Designing a minibinder against a Streptomyces STAS domain protein

The site on this STAS domain-containing protein from Streptomyces poses a mixed chemical problem. Its largely helical surface sets aliphatic side chains and exposed backbone beside arginines and glutamates, so a partner has to cover nonpolar surface without stranding charged groups away from water. All the structures and binding outcomes here come from computation, and none has been measured.

The target sequence is: MNANSYRLDRVHQVVELRDTADVDDMATAERHLHGLLGRSRTPAVILDLHDTHLSQAAVHLLIRARRSTERSGVFLCVTARSPQVAETLREAGLENILRVTRTLSEARERTAVCCPAAQPPLTHTVRARVRTGLYRFVCAAPKRRADVTAERR

The starting design, an 88-residue minibinder, is: NPGETEEETIRRIKRRAFNFAENLVYYYFGGDEEDEGAEERAYADAEAMLDRLAKEGGLSDKIKQKILKKVKRYIKKLVKEARRRRAQ

Backbone model:
Amino acid sequence: MNANSYRLDRVHQVVELRDTADVDDMATAERHLHGLLGRSRTPAVILDLHDTHLSQAAVHLLIRARRSTERSGVFLCVTARSPQVAETLREAGLENILRVTRTLSEARERTAVCCPAAQPPLTHTVRARVRTGLYRFVCAAPKRRADVTAERR
Amino acid sequence: NPGETEEETIRRIKRRAFNFAENLVYYYFGGDEEDEGAEERAYADAEAMLDRLAKEGGLSDKIKQKILKKVKRYIKKLVKEARRRRAQ
Repeated sequence: MNANSYRLDRVHQVVELRDTADVDDMATAERHLHGLLGRSRTPAVILDLHDTHLSQAAVHLLIRARRSTERSGVFLCVTARSPQVAETLREAGLENILRVTRTLSEARERTAVCCPAAQPPLTHTVRARVRTGLYRFVCAAPKRRADVTAERR
Repeated sequence: NPGETEEETIRRIKRRAFNFAENLVYYYFGGDEEDEGAEERAYADAEAMLDRLAKEGGLSDKIKQKILKKVKRYIKKLVKEARRRRAQ
């Protein structure tokens, strides 16, 4: 597995992930990815999945990244460019936890709607309602539409 | 799913729910620290996922509750194992 990082804009760091079909050394891959995420200075990170296959080991790395960024207050999205990888993540129940999108543009839209650092710190009342368990799986992003999933079946 | 019997639907939903339970435990308990209420959140997240799967698959509440009991028992087992590994 290869990981490369670049800054997309003021809000987003992108971490490109390649060779995700096979992860031979989970501990090394996890340390490397955790290091990249820990050095991010942006309020959001996009994990950009370039391959057409995602091994179970790679799925576990994504889960650890999501946990790590939650603890550090960084908003994480995952971009699954291939329908096969998007389906793998949906079958694993991770579509909402990992905030899976299909393109970088969709990830930016998700961040604009859902990332606290991209919104004015206006109201704690709104923040409290968004924090119910529902937001963890569904996040109020308007981009989840059935027409996209119908084509991927 | 088209062409599935109820028994096949139950088997598929069980498999997905158990796989999700493993992912939840990895998420909540796979690191060095454990958040307060993590086990309770894992149960709640598993129930929410199973509610969705059962609704989509047309499963009765009785069948769903049977699956949920097994899933919760599995989560509890995995949590104990994760805590033991951390303590070593």

At the outset, the binder's first helix makes most of the interface. Its Arg16 pairs with target Glu91, close to the like charge of target Arg90, and its Phe20 rests on target Gly93. Binder Asn23, Tyr26 and Tyr27 gather around target Ile63. In the following loop, binder Glu33 and Asp35 form salt bridges with target Arg71 and Arg67, respectively. Each mutant is made from, and compared with, the best design so far, called the parent.

The binder bearing Ala48 to Glu, in the second helix, is predicted to perform like the parent. Neither side chain holds a steady contact with the target. The binder shifts, and its Arg16 loses the salt bridge to target Glu91 at no apparent net cost. The change is not kept.

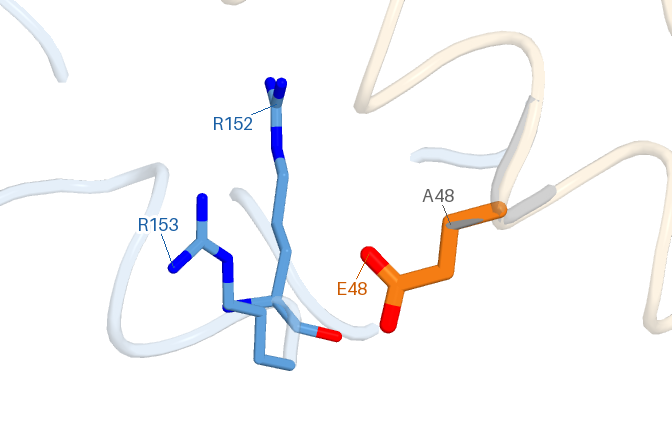
Ala48 to Glu near target Arg152 and Arg153, with the old binder laid onto the new pose, the old side chain gray, the new one orange and target residues blue. Dashes in these pictures mark polar contacts in a single prediction; the discussion ignores those that don't recur across predictions.

With Tyr26 changed to Ser in the first helix, the modelled interface becomes neither stronger nor weaker. The tyrosine lies against target His60, Ile63 and Arg64, whereas serine only grazes Ile63. The pose moves, and the salt bridge from binder Arg16 goes too. The contacts do not explain why these losses are tolerated. Tyr26 stays.

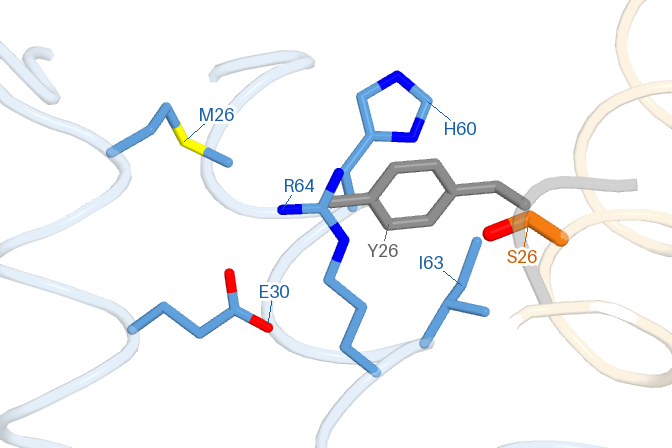
Tyr26 to Ser, with target Met26, Glu30, His60, Ile63 and Arg64.

For Asn23 to Tyr, also in the first helix, predicted binding is higher. Asparagine touches target Ile63 and hydrogen bonds to the backbone of Ala92. In a shifted pose, tyrosine spreads across target Gln56, Val59, His60, Ile63, Ala92 and Leu94, and hydrogen bonds to Gln56. The ring probably buries this largely nonpolar patch while its hydroxyl finds a polar partner. This mutant becomes the parent.

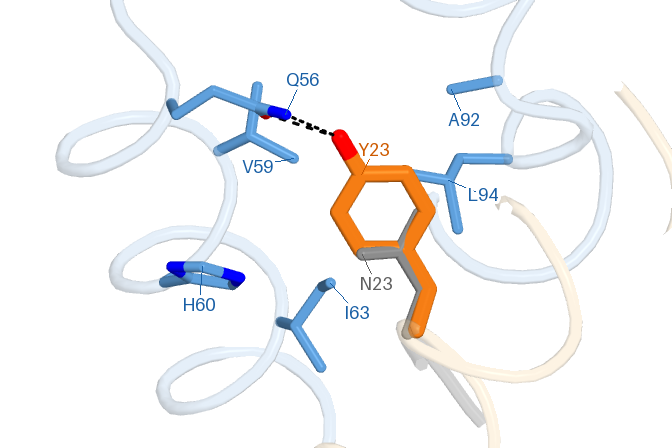
Asn23 to Tyr, with target Gln56, Val59, His60, Ile63, Ala92 and Leu94.

Phe20 to Trp leaves the design a much weaker binder in the prediction. In the parent, this first-helix phenylalanine sits on target Gly93 and Ile97. The mutant cannot be placed reliably, so its contacts are unknown. Glycine lets a ring come very close to the backbone, and the larger indole may not fit there. Phe20 is retained.

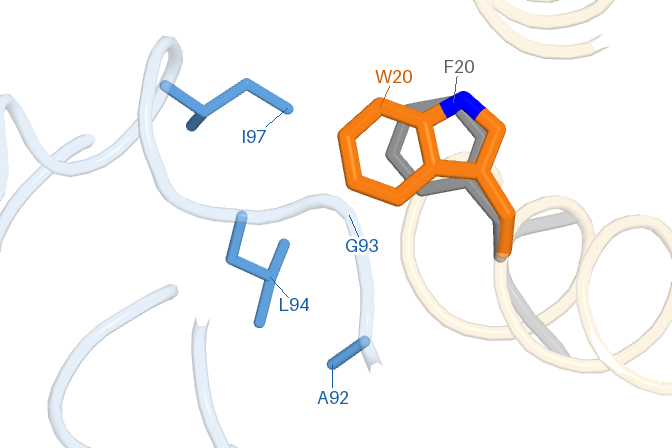
Phe20 to Trp, with the mutant laid onto the parent's pose beside target Ala92, Gly93, Leu94 and Ile97.

The mutant carrying Arg16 to Pro falls far short of the parent in computed binding. Arginine lies along target Glu91 and hydrogen bonds to its backbone, while proline hardly reaches it. Proline also lacks an amide hydrogen and may distort the first helix. New contacts from binder Tyr27 and Glu33 do not compensate, and the change is dropped.

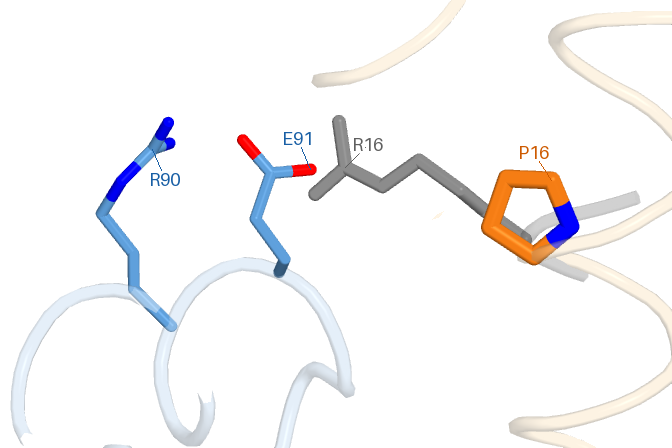
Arg16 to Pro, with target Arg90 and Glu91.

Under Glu33 to Asn, in the binder's loop, the interface is expected to weaken. Glutamate leans on target Arg71 and forms a salt bridge with it. The shorter, neutral asparagine only brushes target Arg67 and Arg71, so the missing charge pair is the likely cost. Binder Arg16 gains a hydrogen bond to the backbone of target Arg90, but the parent stands.

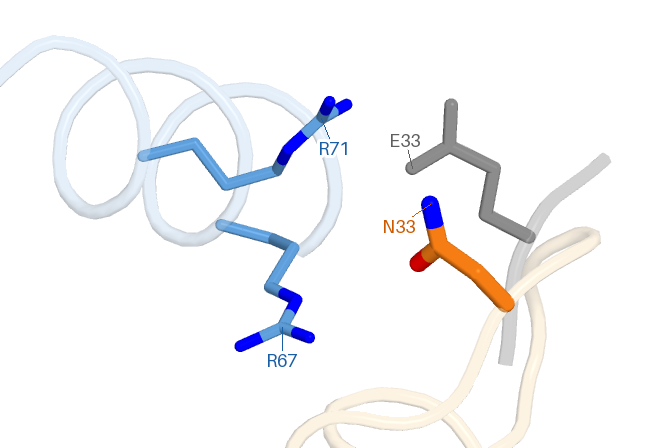
Glu33 to Asn, with target Arg67 and Arg71.

For Asp35 to Glu, in the same loop, computed binding is lower. Aspartate bridges target Arg67 and Arg71, but glutamate finds no lasting partner despite having the same charge. The pose shifts, and binder Glu33 loses its salt bridge to target Arg71 as well. The extra methylene seems to upset the loop's fit against the arginines, and the change is discarded.

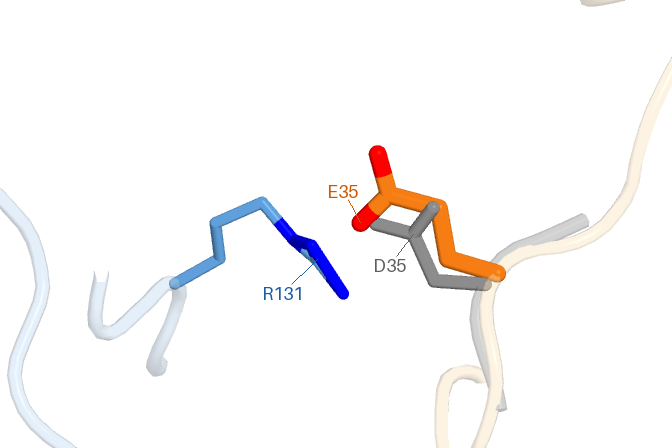
Asp35 to Glu, with the old binder laid onto the new pose and target Arg131 drawn.

Glu34 to Phe makes the design a weaker binder in the model. Neither residue at this loop position engages the target steadily, yet the binder moves and its Asp35 loses the salt bridge to target Arg67. The effect is presumably indirect, perhaps through the loop's conformation. Glu34 remains.

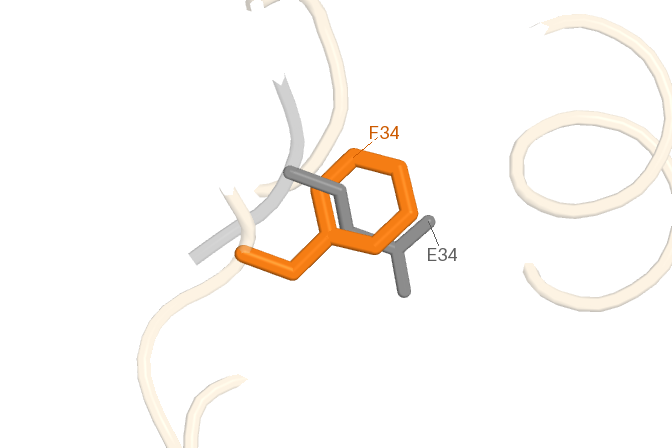
Glu34 to Phe, with no target residue close enough to be drawn.

The binder bearing Tyr23 to Arg is predicted to underperform the parent by a wide margin. No trustworthy pose emerges, so there are no new contacts to inspect. A flexible, charged side chain is plausibly a poor substitute for a ring over target Val59, Ile63 and Leu94, especially on an already arginine-rich surface. Tyr23 is kept.

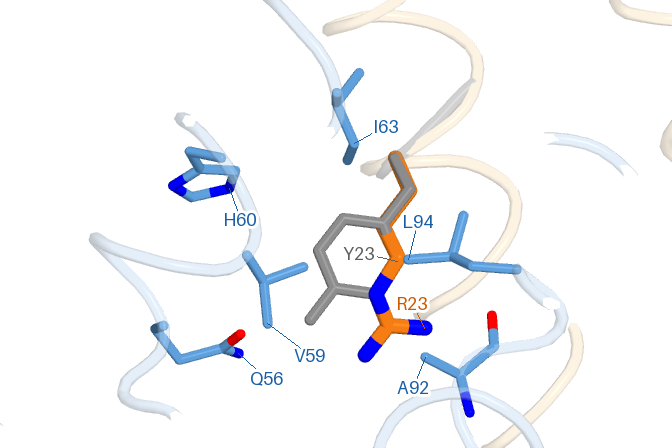
Tyr23 to Arg, with the mutant laid onto the parent's pose beside target Gln56, Val59, His60, Ile63, Ala92 and Leu94.

Under Ala38 to Asp, in the second helix, the modelled interface becomes stronger. Alanine has no persistent contact, whereas aspartate forms a salt bridge with target Arg67. Binder Tyr27 also comes to rest on target Ile97. The gain probably comes from turning an idle position into another partner for the target's basic patch. This mutant, with Tyr23 and Asp38, is the new parent.

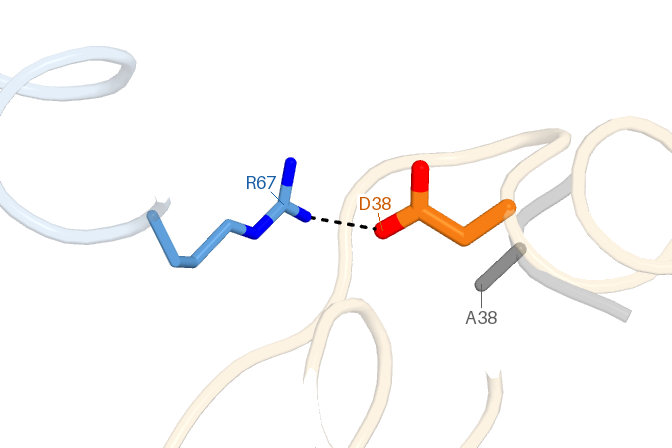
Ala38 to Asp, with target Arg67.

For Phe20 to Leu, predicted binding is lower. Leucine keeps the contact with target Gly93 but exchanges target Ile97 for Tyr135. Taken with the tryptophan result, this suggests that hydrophobicity alone is not enough, and that the spot suits a flat ring of phenylalanine's size. The parent is unchanged.

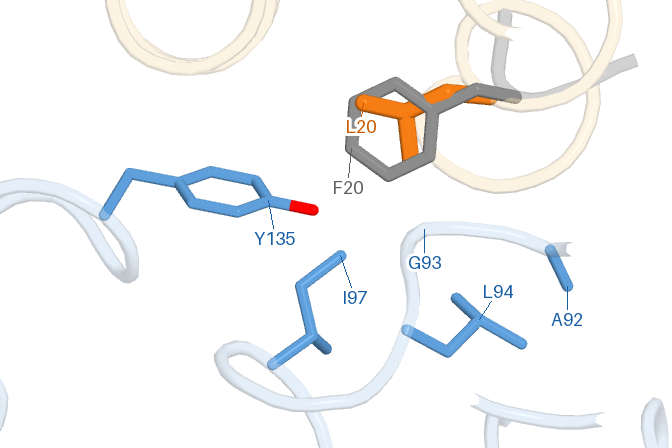
Phe20 to Leu, with target Ala92, Gly93, Leu94, Ile97 and Tyr135.

Tyr23 to Asn, a return to the starting residue, leaves a weaker predicted binder. Asparagine touches target Ile63 and Leu94 but gives up Val59, His60, Ala92 and the hydrogen bond to Gln56. Tyrosine's advantage thus persists with binder Asp38 present, probably through its broader coverage, and Tyr23 stays.

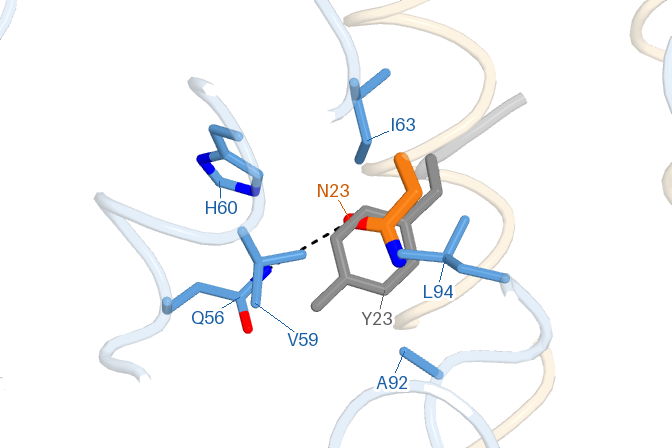
Tyr23 to Asn, with target Gln56, Val59, His60, Ile63, Ala92 and Leu94.

The binder bearing Met49 to Phe, in the second helix, is computed to outperform the parent. Methionine reaches only target Gly93. With a shift in pose, phenylalanine lies against both Gly93 and target Tyr135, and a rigid aromatic ring likely fills the space between them better than a flexible chain. Phe49 joins Tyr23 and Asp38 in the parent.

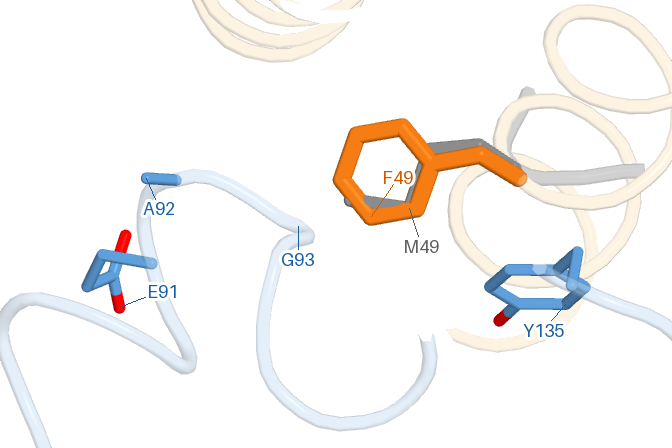
Met49 to Phe, with target Glu91, Ala92, Gly93 and Tyr135.

With Phe49 changed to Tyr, the interface is predicted to weaken. Tyrosine stays on target Gly93 and gains a hydrogen bond to the backbone of Glu91, but leaves Tyr135. Binder Arg16 loses its own hydrogen bond to that backbone, and binder Tyr23 no longer packs against target Gln56. The hydroxyl appears to take over an existing partner while drawing the ring out of position. Phe49 is retained.

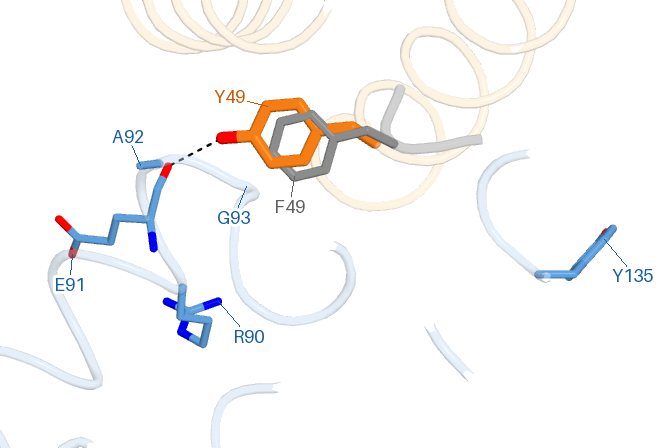
Phe49 to Tyr, with target Arg90, Glu91, Ala92, Gly93 and Tyr135.

For Phe49 to Val, modelled binding is far lower. Valine loses both target Gly93 and Tyr135 and finds no steady contact in their place. It is probably too short to span a gap that methionine, phenylalanine and tyrosine all cross, and its beta branching is also less comfortable in a helix. The change is dropped.

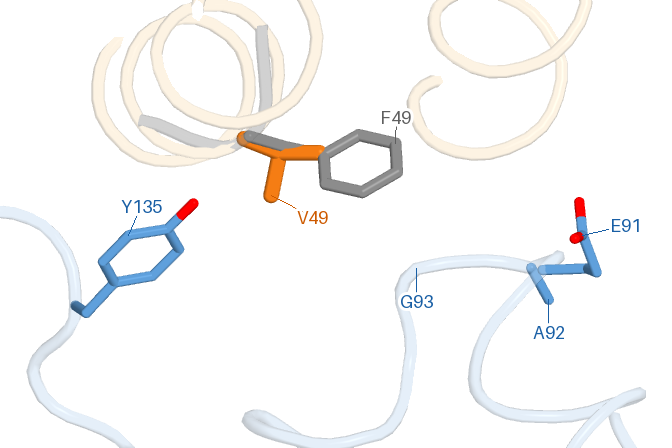
Phe49 to Val, with target Glu91, Ala92, Gly93 and Tyr135.

Asp35 to Leu leaves the design about as good a binder in the prediction. The loop gives up this residue's salt bridges to target Arg67 and Arg71, but leucine lies against Arg67, and the backbone of binder Tyr28 gains a hydrogen bond to that arginine. These contacts may offset the loss, whereas glutamate here made no steady contact. Binder Asp38, absent from that earlier mutant, may also make the charge dispensable. Asp35 stays.

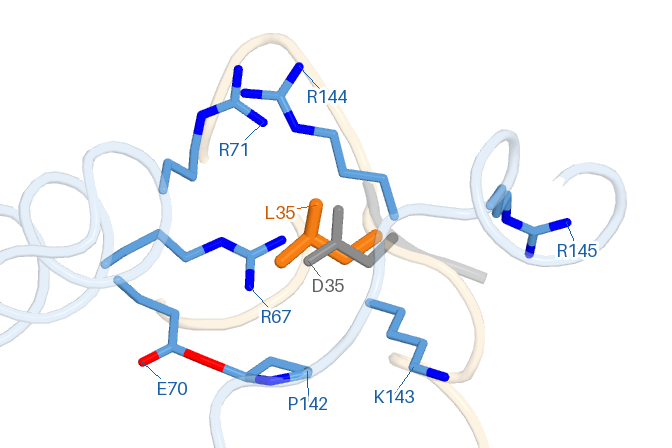
Asp35 to Leu, with the old binder laid onto the new pose near target Arg67, Glu70, Arg71 and Pro142 through Arg145.

The best design overall carries Asn23 to Tyr, Ala38 to Asp and Met49 to Phe. It is predicted to bind far better than the starting design, and its interface is modelled with confidence.

Its sequence is: NPGETEEETIRRIKRRAFNFAEYLVYYYFGGDEEDEGDEERAYADAEAFLDRLAKEGGLSDKIKQKILKKVKRYIKKLVKEARRRRAQ

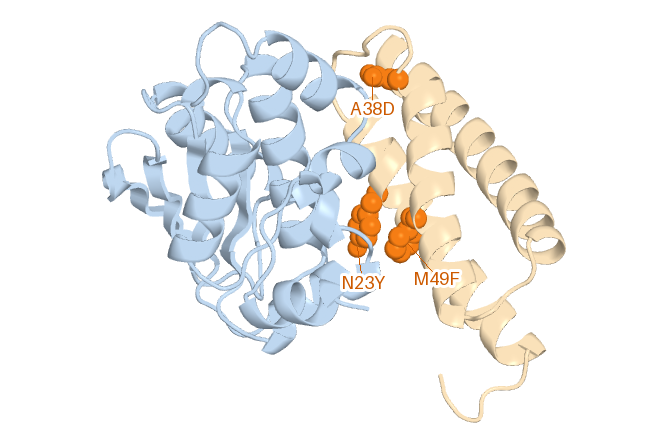
The whole final complex, with the target pale blue, the binder pale orange and the side chains that differ from the start as orange spheres.

The predictions favor a binder that lays well-sized aromatic rings on this target's nonpolar surface. Binder position 23 does best with tyrosine, which covers the patch around target Val59, Ile63 and Leu94 and hydrogen bonds to Gln56. Positions 20 and 49 do best with phenylalanine, both on target Gly93, with the former extending to Ile97 and the latter to Tyr135. Binder Arg16 holds target Glu91 alongside them. Binder Tyr27, against target Ile63, Arg66, Arg67 and Leu134, and binder Asp45, bonded to the backbone of target Leu134 and Tyr135, also sit in the interface, though their importance is untested.

Opposite target Arg67 and Arg71, the predictions favor acidic side chains, particularly aspartate at binder position 38 and glutamate at 33. Not every contact is essential, since position 35 accepts leucine with Asp38 present, and position 26 accepts serine in the starting design. The changes to avoid in the binder are proline at 16, tryptophan or leucine at 20, arginine or asparagine at 23, and a short or hydroxyl-bearing side chain at 49. In the loop, predicted binding suffers with asparagine at 33, the longer acid at 35, or phenylalanine at 34, even though that last position has no steady contact with the target.